# Fitting a nanobody to a DUF7660 domain-containing protein

A glutamate at the very end of the target chain marks this site on a DUF7660 domain-containing protein, alongside acidic helix residues and an aromatic patch. All structures and binding effects here are computed, and none is measured.

Target sequence: MQKTLFEIVNEVQDEATFIAFLSALSIDRQAHGDEWQQDSIDSFLEAAVDWGRESVEGLTHYEKPDNPWKRCAQIMYMGKIYE

Starting nanobody: EVQLVESGGGVVQPGGSLRLSCAASGFTFDNLTTYWYRQAAGIERELIARIRLNSEITYVDSVKGRFTISRDNSENTMYLQMNSLRAEDTGLYYCAAEDIDWQNGEEKRYWGQGTLVTVSS

Structure prediction before any mutation:
């Protein structure tokens, strides 16, 4: 019944849903921090920046959304998993 | 069905060389980040080399200058050339690829079963 973090990021569409995503991301770090690819704030931000730059023009399986709240949420999510 | 299959592992003397292969089926490596990991007994799995979406290659310090990652898109195969092997390189070597399909809401990481490398005299 509980939505995954990936499902939550995909539902972001405005400020309220973005803040809800940040809350879910924070809880996920506390509860499942050992599953995160990055072990520091610095490396988390670096991963987010790297993926953000690499995906500016889209990717084969990624169309960049027009909605800036969703785009920002996606970049932050990738800070967790992008190596 | 999507599969990654590693091969090329074996027993080798210190100072020796091995070339690992990772063949993909059911998908292609293009536009994916691809990785080699290793796992020694009793230790967490360690990322050792990767090729990112922009073709940037990164190695962990312990293998720099000794290991070379590469990809042959025409054969849909990724390689790890391992030279100057040491006892501490012994372990199970895995390849992995990550595909996030944002349009279809699918997040997938593919893993091989691993190929064993033993460095012993």
């Amino acid at each position: 019944m509980q939505k995954t973090l990936f499902e939550i990021v995909n539902e972001v569409q405005d400020e309220a849903t973005f803040i809800a995503f940040l809350s879910a991301l924070s809880i996920d770090r506390q509860a499942h921090g050992d599953e995160w690819q990055q072990d520091s704030i610095d490396s988390f931000l670096e991963a987010a920046v790297d993926w953000g730059r690499e995906s500016v023009e889209g990717l084969t399986h990624y169309e960049k959304p027009d909605n800036p709240w969703k785009r920002c949420a996606q970049i932050m999510y990738m800070g967790k998993i992008y190596e | 069905e999507v599969q990654l299959v590693e091969s090329g592992g074996g027993v080798v003397q210190p100072g020796g060389s091995l070339r690992l292969s990772c063949a993909a089926s059911g998908f292609t490596f293009d536009n994916l980040t691809t990785y080699w990991y290793r796992q020694a007994a009793g230790i967490e799995r360690e990322l050792i080399a990767r090729i990112r979406l922009n073709s940037e290659i990164t190695y962990v310090d312990s293998v720099k200058g000794r290991f070379t990652i590469s990809r042959d898109n025409s054969e849909n195969t990724m390689y790890l050339q391992m030279n100057s092997l040491r006892a501490e390189d012994t372990g199970l070597y895995y390849c992995a690829a990550e595909d996030i399909d944002w349009q279809n809401g699918e997040e997938k990481r593919y893993w091989g079963q691993g190929t064993l490398v033993t460095v012993s005299s």

Numbering runs sequentially along each chain, and residues belong to the nanobody unless marked as the target's. Each mutant is built on and compared with the reference, the best design so far.

## Y35K/L53F/Q103Y

What does one change in each binding loop (CDR) do?

Result: The mutant ranks worse. In the reference, Y35 lies against target E83, L53 meets target E54, L59 and Y82, and Q103 hydrogen-bonds to target E63. The mutant cannot be placed reliably, so the cause is unclear.

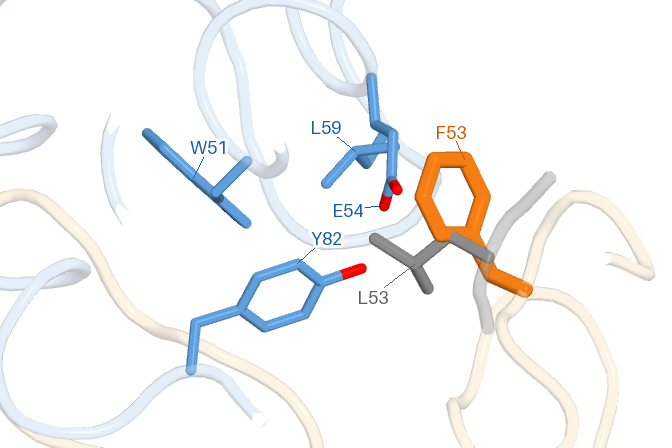
L53F overlaid on the reference pose, with the old side chain gray, the new one orange and target W51, E54, L59 and Y82 blue. Only one of the repeated predictions is pictured each time, with dashes for its possible hydrogen bonds; the text follows the consensus of the predictions, so the two can differ.

## R52G/D99A/E106R

What if CDR2 and CDR3 change their charges?

Result: This underperforms in silico, with no dependable pose. Glycine cannot make R52's salt bridge to target D50, and alanine lacks the polar group of D99, which hydrogen-bonds to target H61. Either loss could matter.

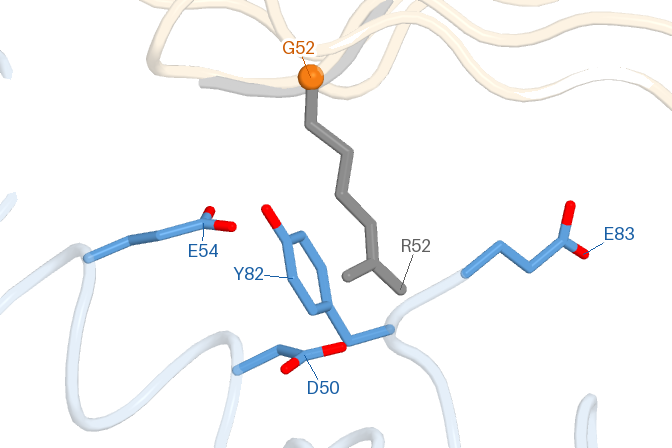
R52G overlaid on the reference pose, with target D50, E54, Y82 and E83.

## R52G/I100F

How does a CDR2 glycine pair with a CDR3 phenylalanine?

Result: The pair is inferior by the score. I100 sits against target F6, M78 and I81, a plausible home for a ring, but R52's salt bridge goes too. An uncertain pose leaves the effects unresolved.

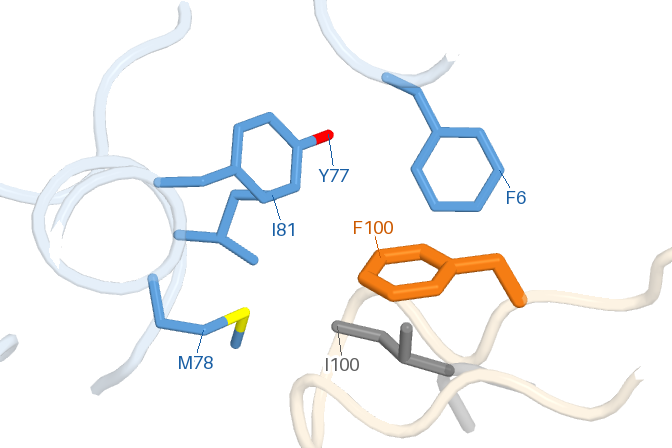
I100F with target F6, Y77, M78 and I81.

## I100Y/R109T

Do two hydroxyl-bearing residues suit CDR3?

Result: The mutant ranks worse. Threonine cannot replace R109's salt bridge to target E83, and tyrosine adds polarity at a hydrophobic contact. Without a trustworthy pose, both explanations are tentative.

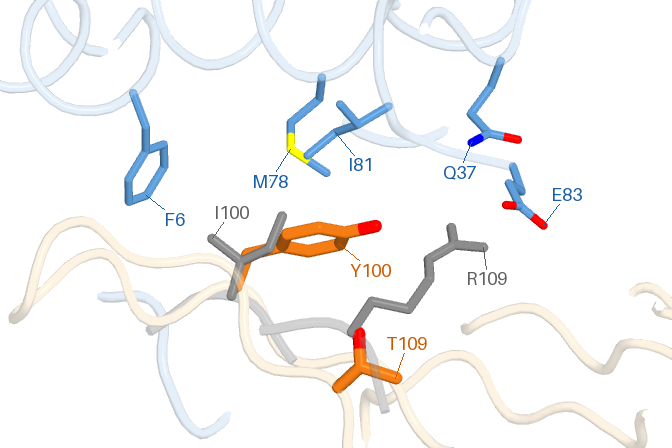
I100Y/R109T with target F6, Q37, M78, I81 and E83.

## N31H/R52K/E98L

What happens with histidine in CDR1, lysine in CDR2 and leucine in CDR3?

Result: The ranking is about unchanged, and the reference stays. H31 keeps the hydrogen bond to target T60, and L98 reaches target Y82. K52 forms salt bridges with target D50 and E54, suggesting that its charge covers part of arginine's role. Target E83 loses its bonds to binder positions 52 and 109.

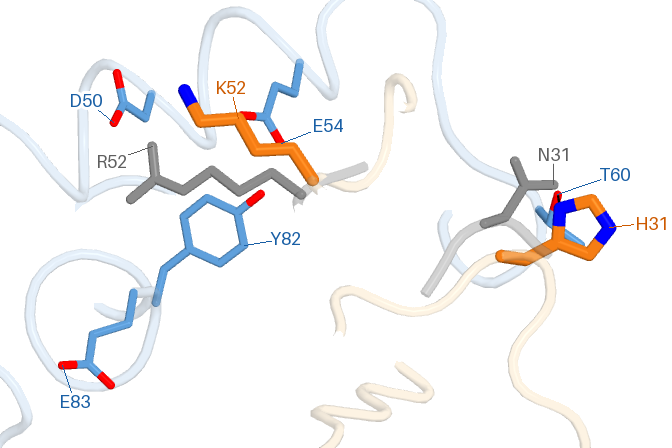
R52K/N31H with target D50, E54, T60, Y82 and E83.

## N31D/L53I/I100F

How does phenylalanine at 100 fare beside similar-sized replacements in CDR1 and CDR2?

Result: This mutant ranks better and becomes the reference. F100 keeps isoleucine's partners and adds target Y77, plausibly filling the aromatic patch more fully. D31 still bonds to target T60, while I53 gives up target Y82, which now hydrogen-bonds to binder T33. No single change can take the credit.

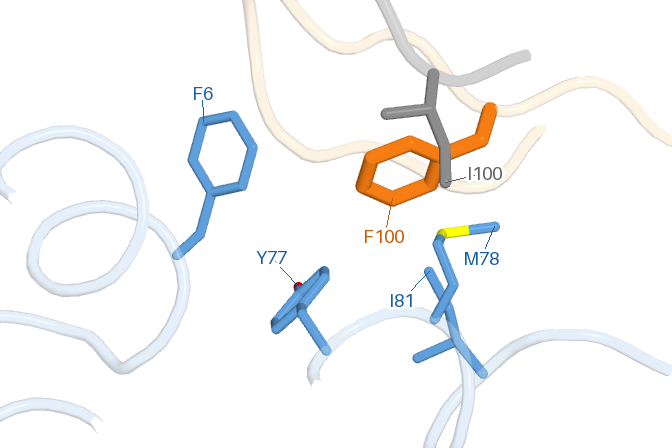
I100F with target F6, Y77, M78 and I81.

## R52G/Q103L/R109D

What follows from replacing two arginines and a CDR3 glutamine?

Result: The mutant underperforms in silico. The arginines' salt bridges to target D50 and E83 disappear. Position 103 only grazes the target before and after, so lost charge pairing is the likelier cause.

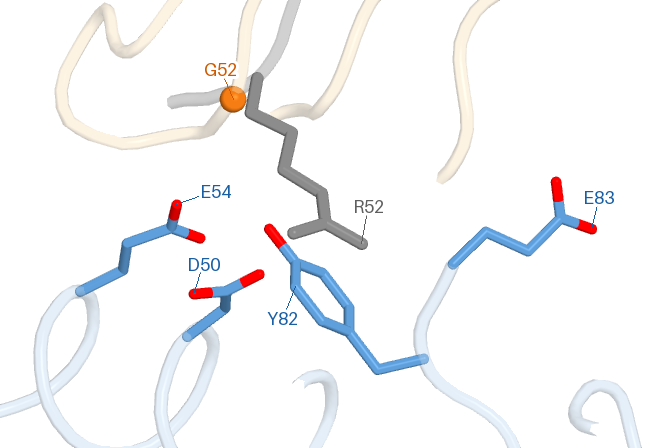
R52G with target D50, E54, Y82 and E83.

## T33H/N54L

How do a CDR1 histidine and a CDR2 leucine compare with small polar residues?

Result: They rank worse, and the pose is uncertain. T33 hydrogen-bonds to target Y82 in the reference, while N54 touches target E54. Histidine may be too bulky, though its effect is not isolated.

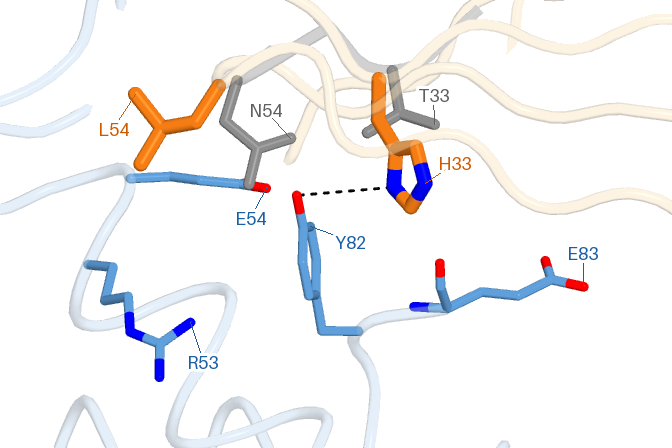
T33H/N54L with target R53, E54, Y82 and E83.

## F29I/E107F

What if CDR1 loses a ring and CDR3 gains one?

Result: The mutant is about level by the score and is not kept. Position 29 makes no lasting contact, and F107 meets target I81 as glutamate does. Added contact with target T60 may offset lost bonds to target E83.

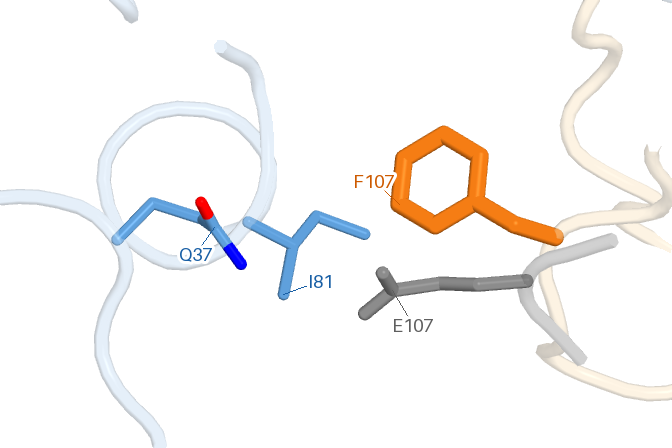
E107F with target Q37 and I81.

## R52G/E107W

How does trimming CDR2 combine with enlarging CDR3?

Result: The combination is inferior by the score. W107 spreads across target M78, I81 and Y82, but G52 loses touch with the target. The extra packing apparently cannot repay arginine's lost bonds.

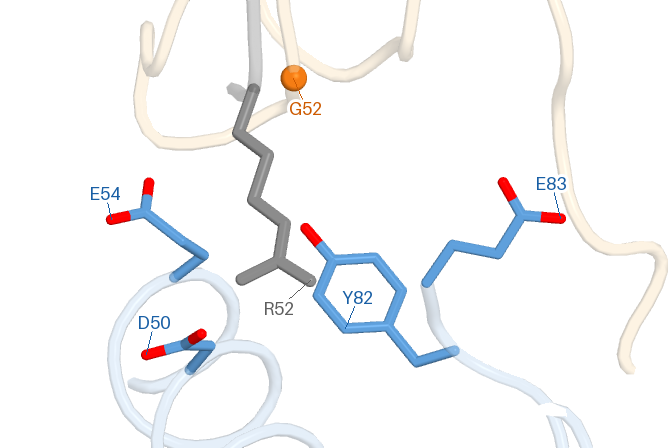
R52G with target D50, E54, Y82 and E83.

## T33Y/Y35N

What does relocating a tyrosine within CDR1 do?

Result: The mutant ranks far worse and has no reliable pose. The original residues hydrogen-bond to target Y82 and E83, and a larger residue at 33 with a shorter one at 35 probably spoils that spacing.

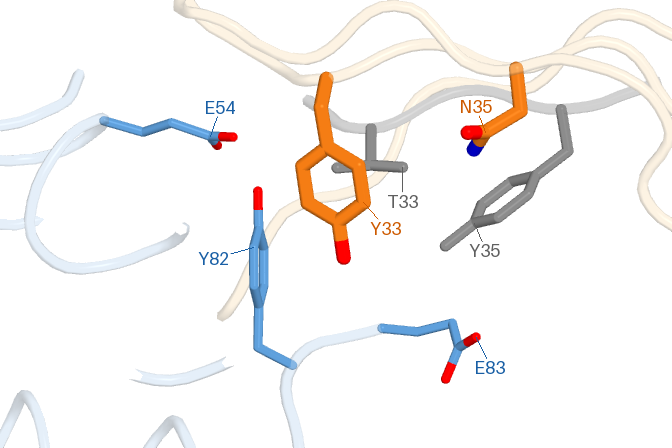
T33Y/Y35N with target E54, Y82 and E83.

## L32A/R52W/G105L

Does tryptophan suit CDR2, alongside size changes in the other loops?

Result: This underperforms heavily in silico, with no clear placement. L32 and G105 contribute little contact, though they may shape their loops. Tryptophan offers bulk but no charge to pair with target D50.

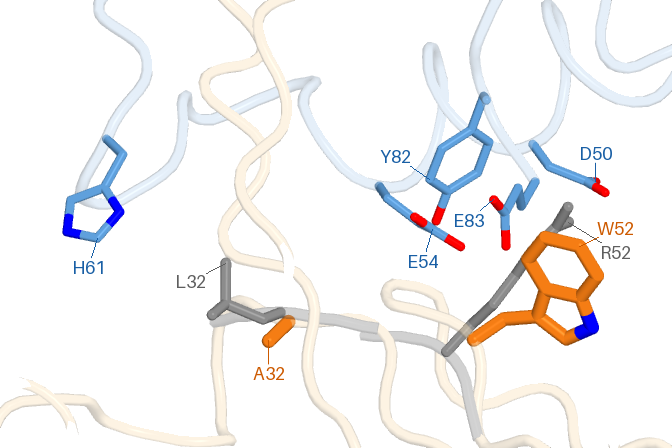
R52W/L32A overlaid on the reference pose, with target D50, E54, H61, Y82 and E83.

## E98R/N104L/K108L

What do a charge reversal and two leucines do in CDR3?

Result: The mutant outperforms the reference in silico and replaces it. E98 puts a negative charge near target E83, whereas R98 forms a salt bridge with it and bonds to the backbone of target I81. L108 gains contact with target H61, while L104 stays peripheral. Turning repulsion into attraction is a plausible explanation, but the leucines may contribute.

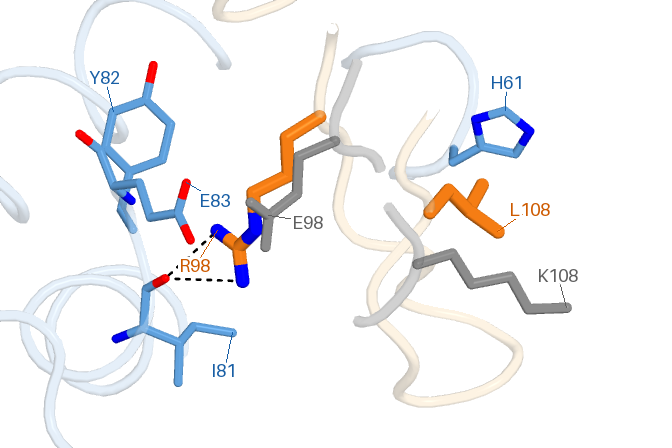
E98R/K108L with target H61, I81, Y82 and E83.

## N54L/E107F

How do hydrophobic replacements fare in CDR2 and CDR3?

Result: The pair is superior by the score and is carried forward. L54 lies along target R53 and E54. F107 rests on target I81 and removes a negative charge near target E83. Both changes appear in earlier mutants that bring no gain, so context probably matters.

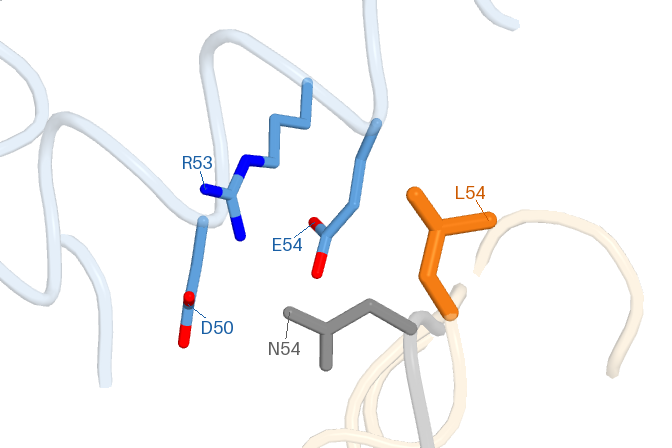
N54L with target D50, R53 and E54.

## R52G/E56T/E106R

What if CDR2 sheds two charges and CDR3 reverses one?

Result: This ranks far worse. T56 removes an acid near target D50 and E54, but G52 forfeits the salt bridge and the hydrogen bonds to the backbone of target Y82 and E83. Those losses probably dominate, since R106 makes no persistent contact.

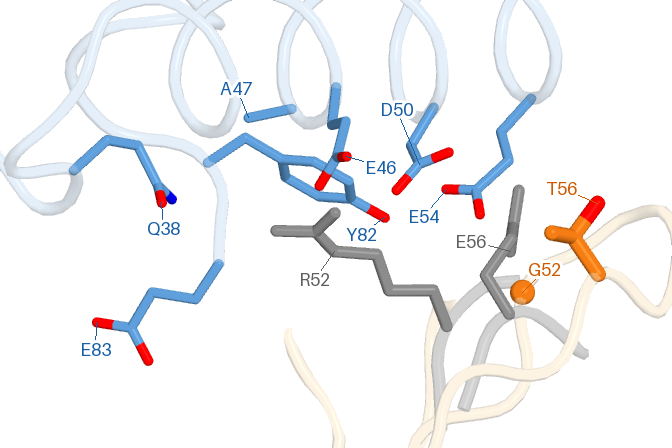
R52G/E56T with target residues including D50, E54, Y82 and E83.

## D99F/D101M/G105L

Does a more hydrophobic CDR3 suit the site?

Result: The mutant is far inferior by the score. F99 and M101 still touch target H61, and L105 settles against target F6, but D99's hydrogen bond is gone. Losing that bond, or glycine's flexibility, may outweigh the added packing.

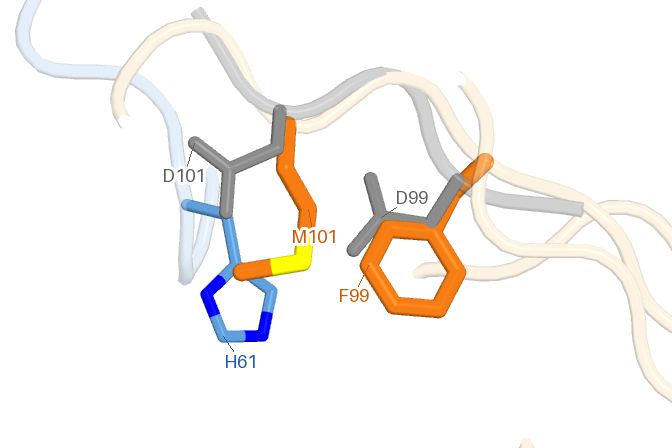
D99F/D101M with target H61.

## T33N/E56R/R98P

What happens when an arginine moves from CDR3 to CDR2 and CDR1 gains asparagine?

Result: The mutant underperforms by a wide margin in silico. N33 keeps the bond to target Y82, and R56 gains a salt bridge to target D50. However, P98 abandons target E83 and may distort CDR3, while D31 loses its bonds to target T60.

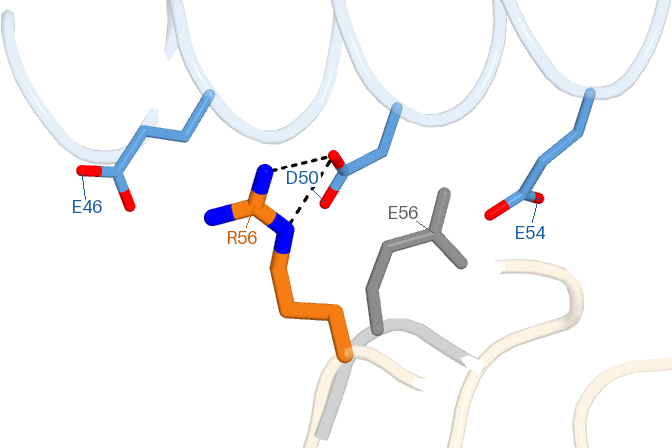
E56R with target E46, D50 and E54.

## R98N/F100M/W102Q

How does CDR3 respond to three smaller side chains?

Result: The design ranks far worse. W102 nestles among target F6, W51, Y62, Q74, Y77 and M78, a pocket that glutamine only brushes. M100 retains just target M78, and N98 loses the salt bridge. All three losses may contribute.

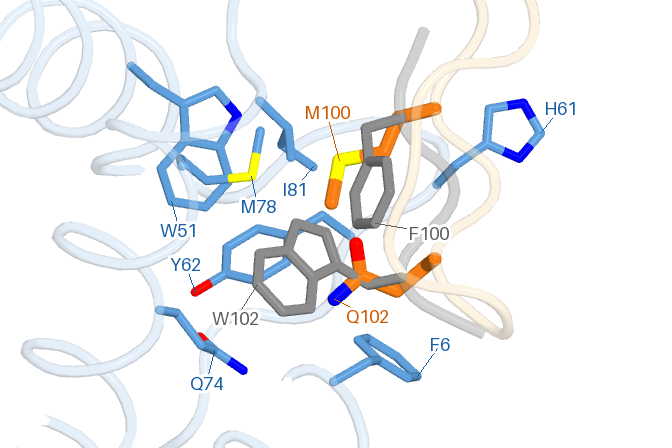
W102Q/F100M with target F6, W51, H61, Y62, Q74, M78 and I81.

## R52F/D101T/W102I

What about a ring in CDR2 and two branched residues in CDR3?

Result: By the score this is far inferior, and its pose is unresolved. Phenylalanine cannot form a salt bridge with target D50, and isoleucine probably underfills tryptophan's pocket. Threonine's effect beside target H61 is unknown.

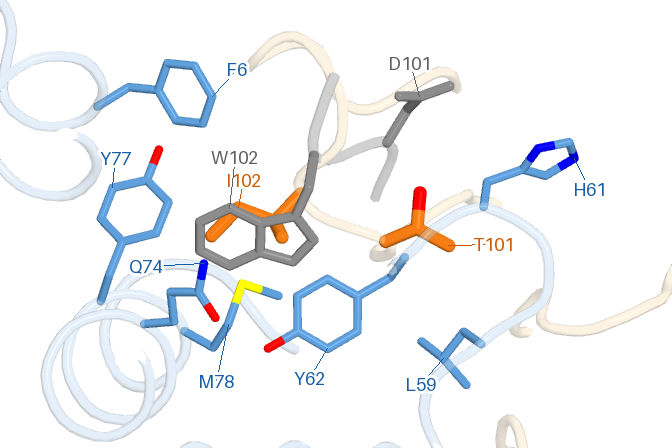
W102I/D101T with target F6, L59, H61, Y62, Q74, Y77 and M78.

## N31D/L53I/N54L/E98R/I100F/N104L/E107F/K108L

The best design overall carries these changes. It ranks far better than the start, and its interface is predicted with confidence.

Final nanobody: EVQLVESGGGVVQPGGSLRLSCAASGFTFDDLTTYWYRQAAGIERELIARIRILSEITYVDSVKGRFTISRDNSENTMYLQMNSLRAEDTGLYYCAARDFDWQLGEFLRYWGQGTLVTVSS

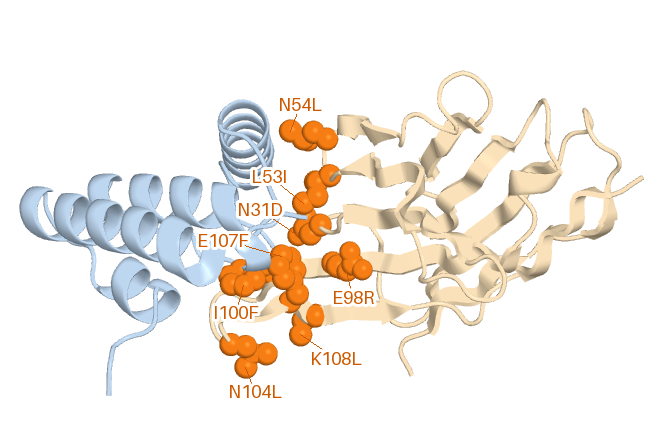
The final complex, with the target pale blue, the binder pale orange and changed side chains as orange spheres.

## What does this target want from a binder?

The predictions favor large aromatics on the hydrophobic patch: W102 in the pocket lined by target W51 and Y62, F100 against target F6, Y77, M78 and I81, and F107 beside target I81. In CDR2, aliphatic I53 and L54 cover the surface around target E54.

They also favor positive charge facing the acids, with R52 at target D50, and R98 and R109 at target E83. Small polar residues supply hydrogen bonds: D31 to target T60, T33 to target Y82 and D99 to target H61.

The models argue against uncharged residues at 52, bulky rings at 33, smaller residues at 102 and hydrophobic replacements for the CDR3 aspartates. Because every mutant combines changes, each preference remains an inference about predicted binding.